The target is the chemotaxis protein CheW from Eubacteriales.

Target sequence: MAAEVSKQYIIIYLNNIPHAIEIKYIESIIVMQNITRIPKAQSYFKGVINLRGDVVPVMSLRLRLKMDECDYTNSTRIIILKLEEHGAPVGVIVDAVKEVISLDDSDIEKLSYDETEEKASNSLGIGKYKDELISILNVPSIIGGEKKND

Starting nanobody, numbered sequentially along the chain: QVQLVESGGGLVQAGGSLKVSCAASGRTSDIEVMAWFRQAPGKEREFVSGIIEAGLPRYADSVKGRFTISRDNTKNTVSLQMDSLKPEDTAVYYCAADRSWPGSWTKPSDYDYWGQGTQVTVSS

Folding the sequences together gives this model.
Amino acid sequence: MAAEVSKQYIIIYLNNIPHAIEIKYIESIIVMQNITRIPKAQSYFKGVINLRGDVVPVMSLRLRLKMDECDYTNSTRIIILKLEEHGAPVGVIVDAVKEVISLDDSDIEKLSYDETEEKASNSLGIGKYKDELISILNVPSIIGGEKKND
Amino acid sequence: QVQLVESGGGLVQAGGSLKVSCAASGRTSDIEVMAWFRQAPGKEREFVSGIIEAGLPRYADSVKGRFTISRDNTKNTVSLQMDSLKPEDTAVYYCAADRSWPGSWTKPSDYDYWGQGTQVTVSS
Repeated sequence: MAAEVSKQYIIIYLNNIPHAIEIKYIESIIVMQNITRIPKAQSYFKGVINLRGDVVPVMSLRLRLKMDECDYTNSTRIIILKLEEHGAPVGVIVDAVKEVISLDDSDIEKLSYDETEEKASNSLGIGKYKDELISILNVPSIIGGEKKND
Repeated sequence: QVQLVESGGGLVQAGGSLKVSCAASGRTSDIEVMAWFRQAPGKEREFVSGIIEAGLPRYADSVKGRFTISRDNTKNTVSLQMDSLKPEDTAVYYCAADRSWPGSWTKPSDYDYWGQGTQVTVSS
């Protein structure tokens, strides 16, 4: 086994700022489609879509990360994310999807915090790709929200 | 609303190489995934390779290491470089595309847009 520990990430853009999502969480990427609004949803939840017969909740990643919303364009995408468990899928709206990159552990500088702070943070660390610094998104924190210890 | 046109098929000897290409036109902003399927006589259509807009490729086990998929989002084309061809690679090769990347890649029913196909024949 060649365990060179190179993980693949998709680079997405929010307000022209690159972020990385590890591919293991990505079930699908789709172009925008009509979203059925859900009353009284949290501000970052936009509603639901019908994806091949499945009802999938969709959120604005911009709003989830406390950025301002923007109008959708031909580049706008919904990324369908799924955690490892039996995994209810969740869609996140991003401004654009750019490319796939591979990063080794040596390319990632983790922020120094304990396990509790890591679970609460929306970022797992900073990846260096060429001459750019890219925030590695903490998918479980983003789509799971704050979660009490059960 | 999306049209796919394949080209580059032909006859080639075993061990040889061939490149097939597919050009998309129409509402190409609706294309997230592009893929190649193939169908040999008497067999069901099977997945060969696919690639999403971000450049992530996937290969069927039977072609991995021999085939290379590439995509040019500016020209809305996908190409499949086929090396070390074998007689069992003989088939009609179809370009397919969809607005949704189905993470499974392999089901023809997940793809809304299809080309007419191009014949690839590998002689022994």

All structures and outcomes here are computed predictions, and none has been checked by experiment.

## Gly103Arg

We begin in the binder's CDR3 with Gly103Arg, which gives a large predicted loss. The glycine only grazes the target's Glu27, and with arginine the complex has no reliable pose. The loop as it stands may not accommodate a long side chain, so the starting design remains our parent.

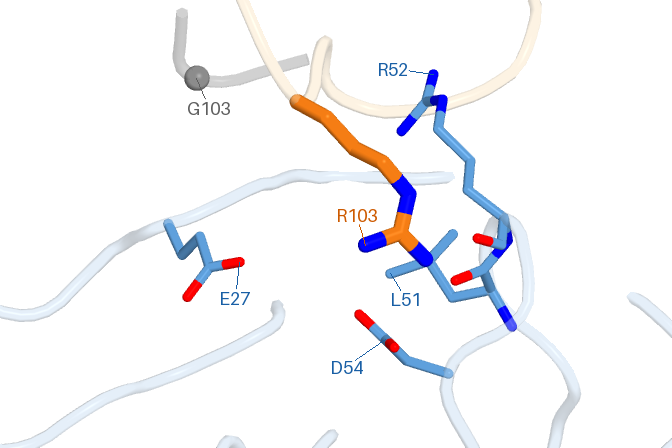
Gly103Arg laid onto the parent's pose near target Glu27, Leu51, Arg52 and Asp54, with the old side chain gray, the new one orange and target residues blue. The close-ups each come from a single predicted structure, whose polar contacts are dashed; a bond that most other predictions lack is treated as absent in the text.

## Pro102Ser

Next door, Pro102Ser is predicted to strengthen binding. Proline brushes the target's Arg52, while serine lightly touches Glu27 and Ser28 as well. Several contacts disappear, including the salt bridge from binder Asp98 to Arg52, so the contacts alone do not explain the gain. Removing proline's ring may let the loop settle more comfortably. This variant becomes the parent.

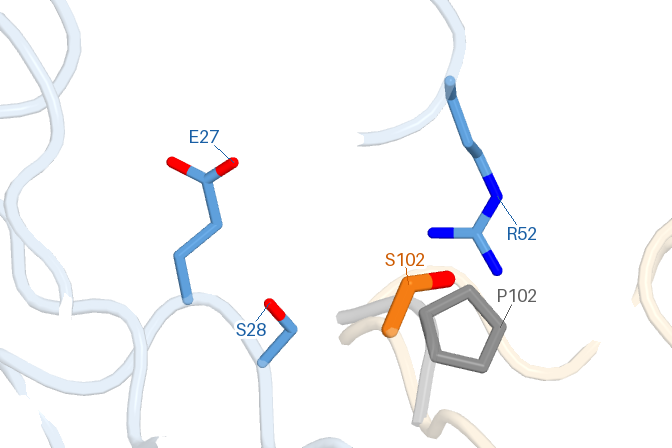
Pro102Ser beside target Glu27, Ser28 and Arg52.

## Arg99Glu

With Arg99Glu in CDR3, computed binding goes down sharply. Arginine rests against the target's Val31, pairs with its backbone, and hydrogen-bonds to the backbone of Met32. The glutamate variant has no dependable pose, which suggests that reversing the charge suits this site poorly. Arg99 stays.

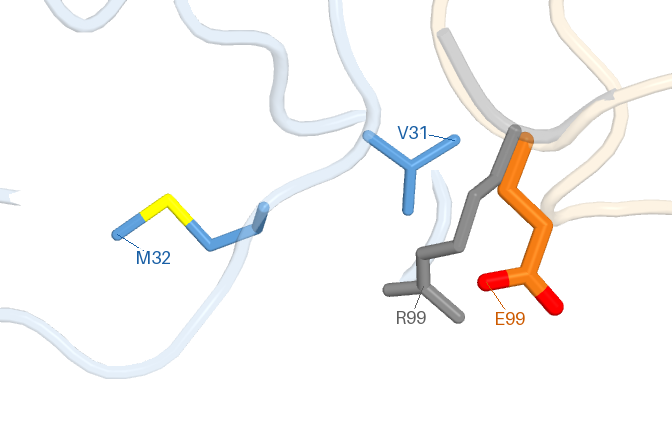
Arg99Glu laid onto the parent's pose by target Val31 and Met32.

## Ser29Phe and Pro57Thr

Together, Ser29Phe in CDR1 and Pro57Thr in CDR2 bring a predicted gain. Phenylalanine lies against the target's Asn74 as serine did, perhaps covering more surface, while neither residue at 57 makes a lasting contact. At the target's Arg52, binder Asp110 gains a backbone hydrogen bond and binder Ser100 loses a hydrogen bond. We cannot divide the credit between the edits, and both are carried forward.

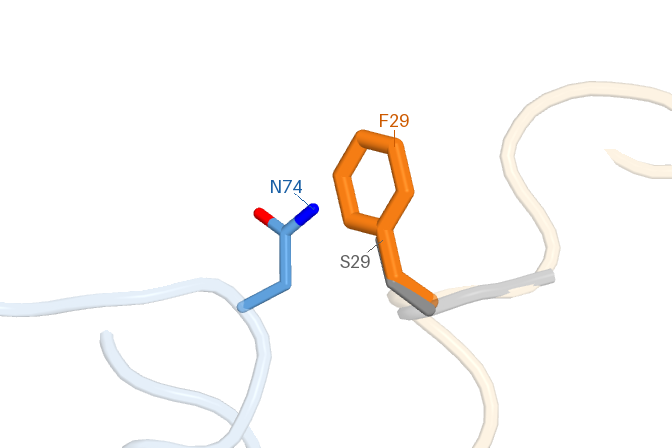
Ser29Phe against target Asn74.

## Leu56Phe

Leu56Phe, in CDR2, is far inferior by the score. Both side chains pack against the target's Ile23 and Val100, so a change of partners is not the explanation. A flat, rigid ring may fit this hydrophobic patch less well than branched leucine, which we keep.

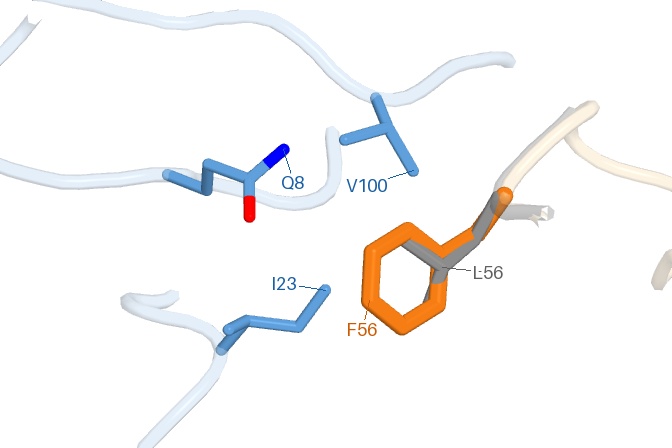
Leu56Phe among target Gln8, Ile23 and Val100.

## Glu32Arg

In CDR1, Glu32Arg is predicted to be severely damaging. Glutamate leans on the target's Ile29 and forms a salt bridge with Arg77. Arginine would put like charges together, a plausible reason why no trustworthy pose emerges. The parent stands.

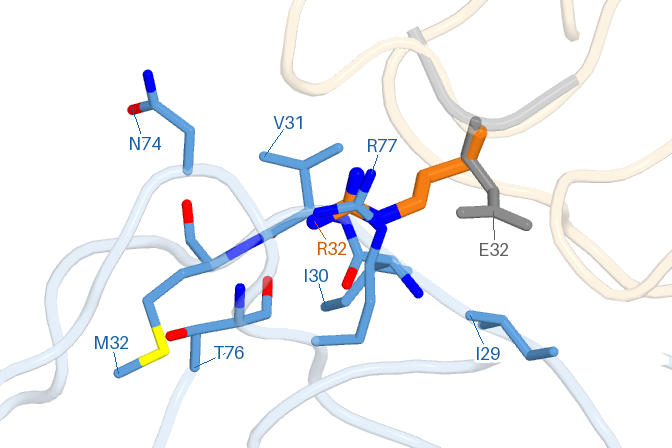
Glu32Arg laid onto the parent's pose near target Ile29, Val31, Asn74 and Arg77.

## Phe29Tyr and Glu32Tyr

Combining Phe29Tyr with Glu32Tyr also gives a large predicted loss, and the pose is uncertain. The first edit adds a hydroxyl to the ring that sits on the target's Asn74, and the second removes the acid that pairs with Arg77. The missing charge is a likely culprit, though the pair does not isolate it. Neither edit is kept.

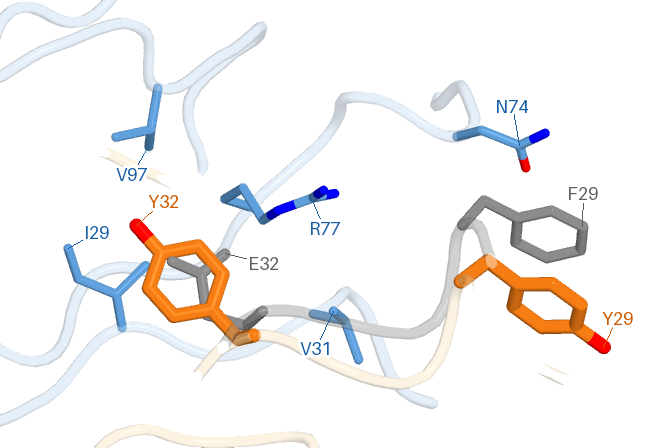
Phe29Tyr and Glu32Tyr with target Ile29, Val31, Asn74, Arg77 and Val97.

## Trp101Phe

Back in CDR3, Trp101Phe is predicted to weaken binding greatly. Tryptophan packs against the target's Ser28 and Ile29, whereas phenylalanine keeps only the backbone pairing with Ile29. Hydrogen bonds from binder Gly103 to target Glu27 and from binder Asp110 to target Arg52 also go. The larger ring system seems to seat the whole loop, and we retain it.

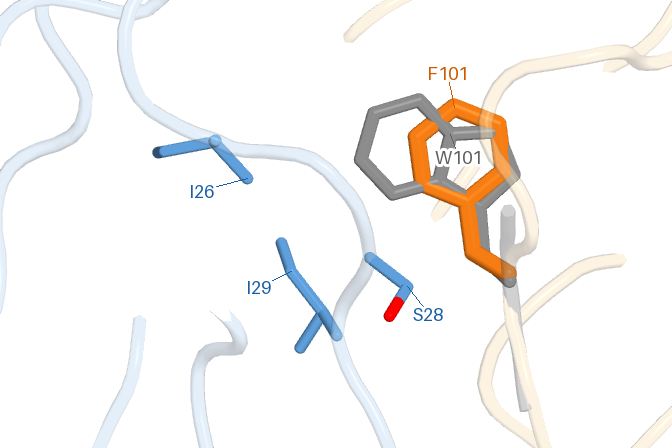
Trp101Phe next to target Ile26, Ser28 and Ile29.

## Asp30Ser and Glu53Gly

Computed binding falls steeply with Asp30Ser in CDR1 and Glu53Gly in CDR2, and the variant has no convincing pose. Asp30 only skims the target's Val31, but Glu53 supplies a second salt bridge to Arg77. Losing that bridge is the more obvious suspect, although either edit could contribute. Both are dropped.

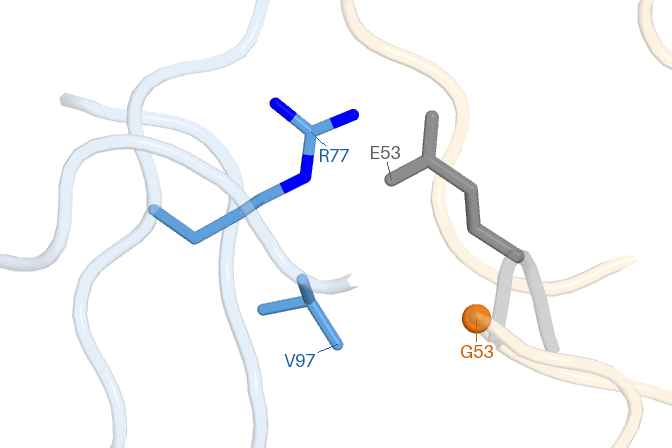
Glu53Gly laid onto the parent's pose near target Arg77 and Val97.

## Arg99Glu and Asp110Glu

Arg99Glu returns with Asp110Glu, also in CDR3, and the pair is much inferior by the score. This time we have a pose to inspect. Glu99 keeps the packing and backbone pairing with the target's Val31 but loses the bond to Met32. Glu110, one methylene longer than aspartate, gives up both the salt bridge and the hydrogen bond to the target's Arg52, so the right charge is apparently not enough here. A new backbone hydrogen bond from binder Phe29 to target Arg77 does not compensate, and the parent is unchanged.

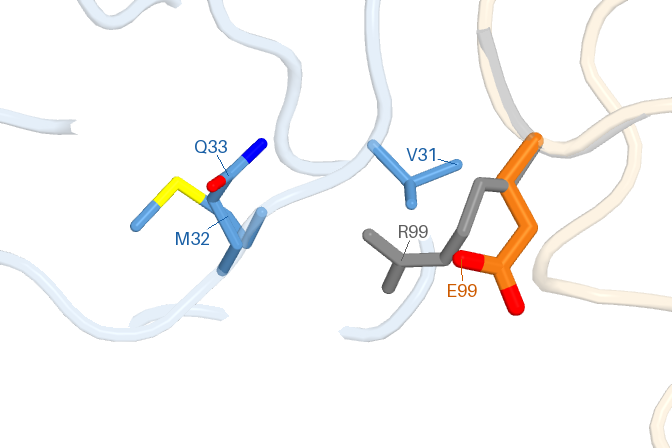
Arg99Glu alongside target Val31, Met32 and Gln33.

## Asp30Lys and Ala54Lys

Two lysines, Asp30Lys in CDR1 and Ala54Lys in CDR2, produce a heavy predicted loss with no reliable pose. Asp30 is peripheral, but Ala54 fits against the target's Glu99 and pairs with the backbone of Val100. Lysine could crowd that close approach, or the added positive charge could be unwelcome near the target's Arg77. We keep neither edit.

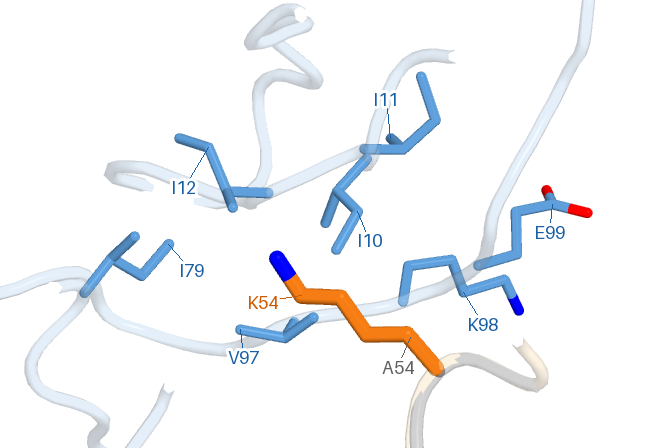
Ala54Lys laid onto the parent's pose near target Ile10, Val97, Lys98 and Glu99.

## Glu32Gly and Asp110Gly

Glu32Gly with Asp110Gly is predicted to weaken binding. Neither glycine holds a steady contact, so their salt bridges to the target's Arg77 and Arg52 are gone. Binder Ser100 gains a hydrogen bond to target Val31, but binder Arg99 and Gly103 lose theirs to Val31, Met32 and Glu27. The two acids may jointly help keep CDR3 aligned, and both stay.

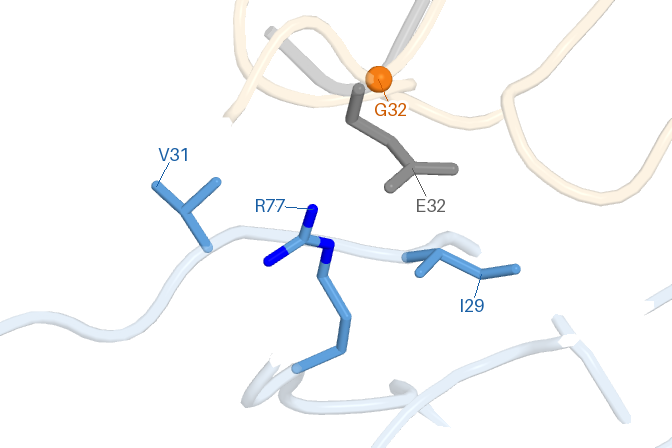
Glu32Gly near target Ile29, Val31 and Arg77.

## Ser100Asp

With Ser100Asp in CDR3, computed binding goes down. Aspartate preserves serine's packing on the target's Ile30 and adds a hydrogen bond to the backbone of Val31. However, binder Arg99 loses its backbone pairing with that same valine, and binder Asp110 loses its hydrogen bond to target Arg52. The new bond seems to come at the expense of better ones, so serine remains.

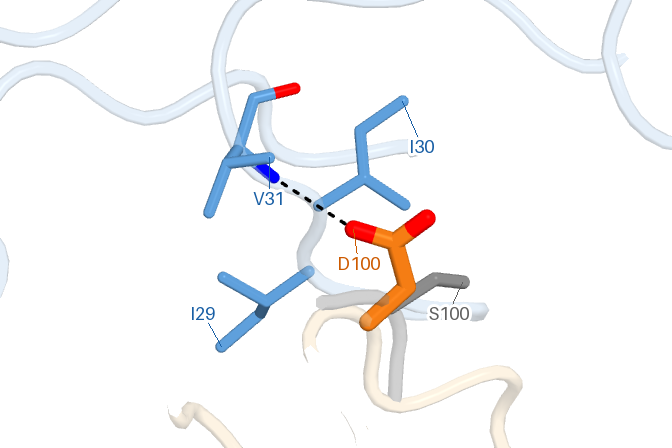
Ser100Asp beside target Ile29, Ile30 and Val31.

## Ser100Gly

At the same position, Ser100Gly is predicted to be tolerated, with essentially no change. Packing on the target's Ile30 gives way to glancing contacts with Ile29, Ile30 and Arg52. Serine's side chain therefore seems to contribute little, but with nothing gained we keep the parent.

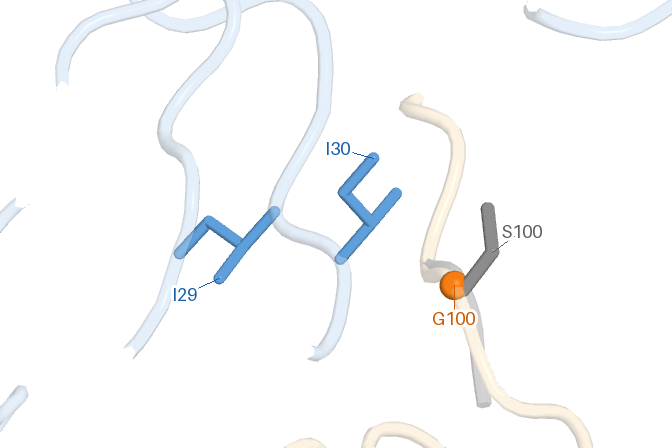
Ser100Gly by target Ile29 and Ile30.

## Gly103Arg

We revisit Gly103Arg, and on this parent it is predicted to be advantageous. Arginine retains glycine's backbone pairing with the target's Glu27, packs against Ile23 and Glu27, and hydrogen-bonds to the backbones of Ile23 and Ile26. Binder Trp101 also regains a backbone hydrogen bond to target Ser28.

Why does the same edit fare differently? The parent now carries Phe29, Thr57 and Ser102, and its residue 103 is already paired with Glu27. Replacing the neighboring proline may have positioned the loop so that arginine can reach these backbone carbonyls, although no variant isolates that effect. This becomes the parent.

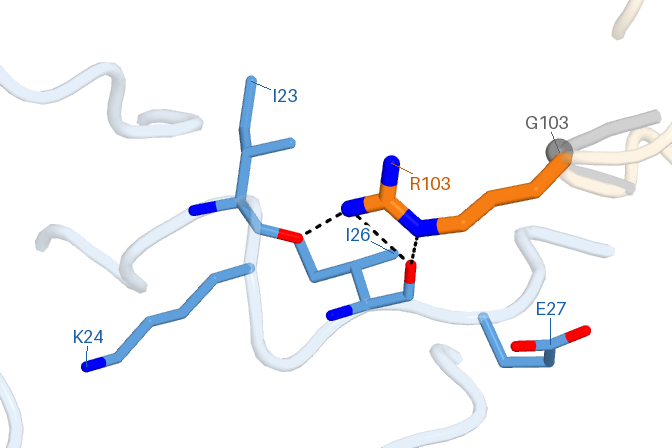
Gly103Arg with target Ile23, Lys24, Ile26 and Glu27.

## Arg99Lys

Arg99Lys leaves computed binding about level. Lysine keeps the packing and backbone pairing with the target's Val31 but lacks the hydrogen bond to Met32. That bond thus looks dispensable, and the predicted loss with glutamate more likely reflects its charge. We stay with arginine.

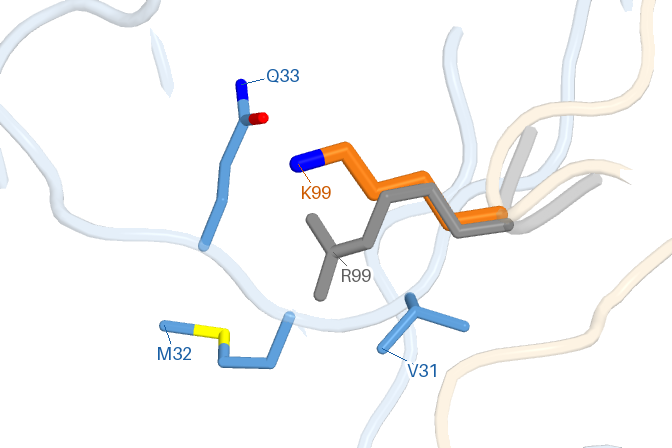
Arg99Lys alongside target Val31, Met32 and Gln33.

## Asp30Glu

Asp30Glu in CDR1 is neutral by the score. Either acid makes only faint contact with the target's Val31, so the extra length appears to matter little at this edge of the interface. The edit is not carried forward.

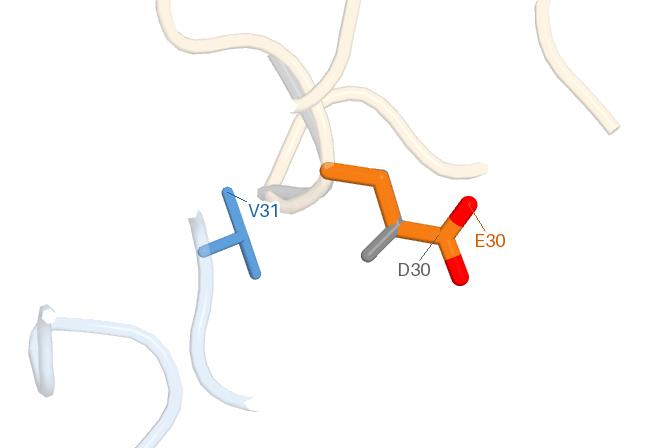
Asp30Glu near target Val31.

## What the predictions favor

The best design carries Ser29Phe, Pro57Thr, Pro102Ser and Gly103Arg. It has a confidently modelled interface and a large predicted gain over the start.

Final sequence: QVQLVESGGGLVQAGGSLKVSCAASGRTFDIEVMAWFRQAPGKEREFVSGIIEAGLTRYADSVKGRFTISRDNTKNTVSLQMDSLKPEDTAVYYCAADRSWSRSWTKPSDYDYWGQGTQVTVSS

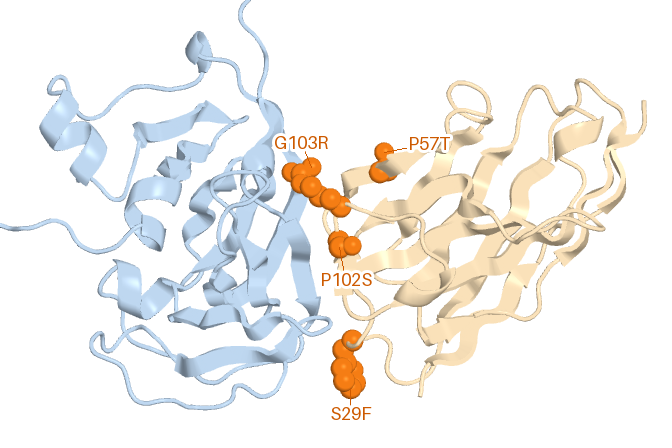
The final complex, with the target pale blue, the binder pale orange and side chains that differ from the start as orange spheres.

The predictions favor a CDR3 that runs along the target's strand from Glu27 to Val31, pairing backbones through binder positions 99, 101 and 103. They prefer arginine or lysine at 99, a small uncharged residue at 100, tryptophan at 101 and serine over proline at 102. Arginine at 103 adds contacts with the target's Ile23 and Ile26, but is favored only in the later parent that includes Ser102.

Around that loop, they favor acids facing the target's arginines: binder Glu32 and Glu53 for Arg77, and binder Asp110 for Arg52. Binder Ala54 provides a close backbone pairing with target Val100, and leucine is preferred to phenylalanine at 56. Phe29, which rests on target Asn74, and Thr57 are supported only as a pair.

The changes to avoid, according to the models, are an acid at binder position 99 or 100, a positive charge at 32 and a smaller ring at 101. Removing or lengthening the salt-bridging acids and putting lysine at 54 also look unfavorable, though that evidence comes from paired edits.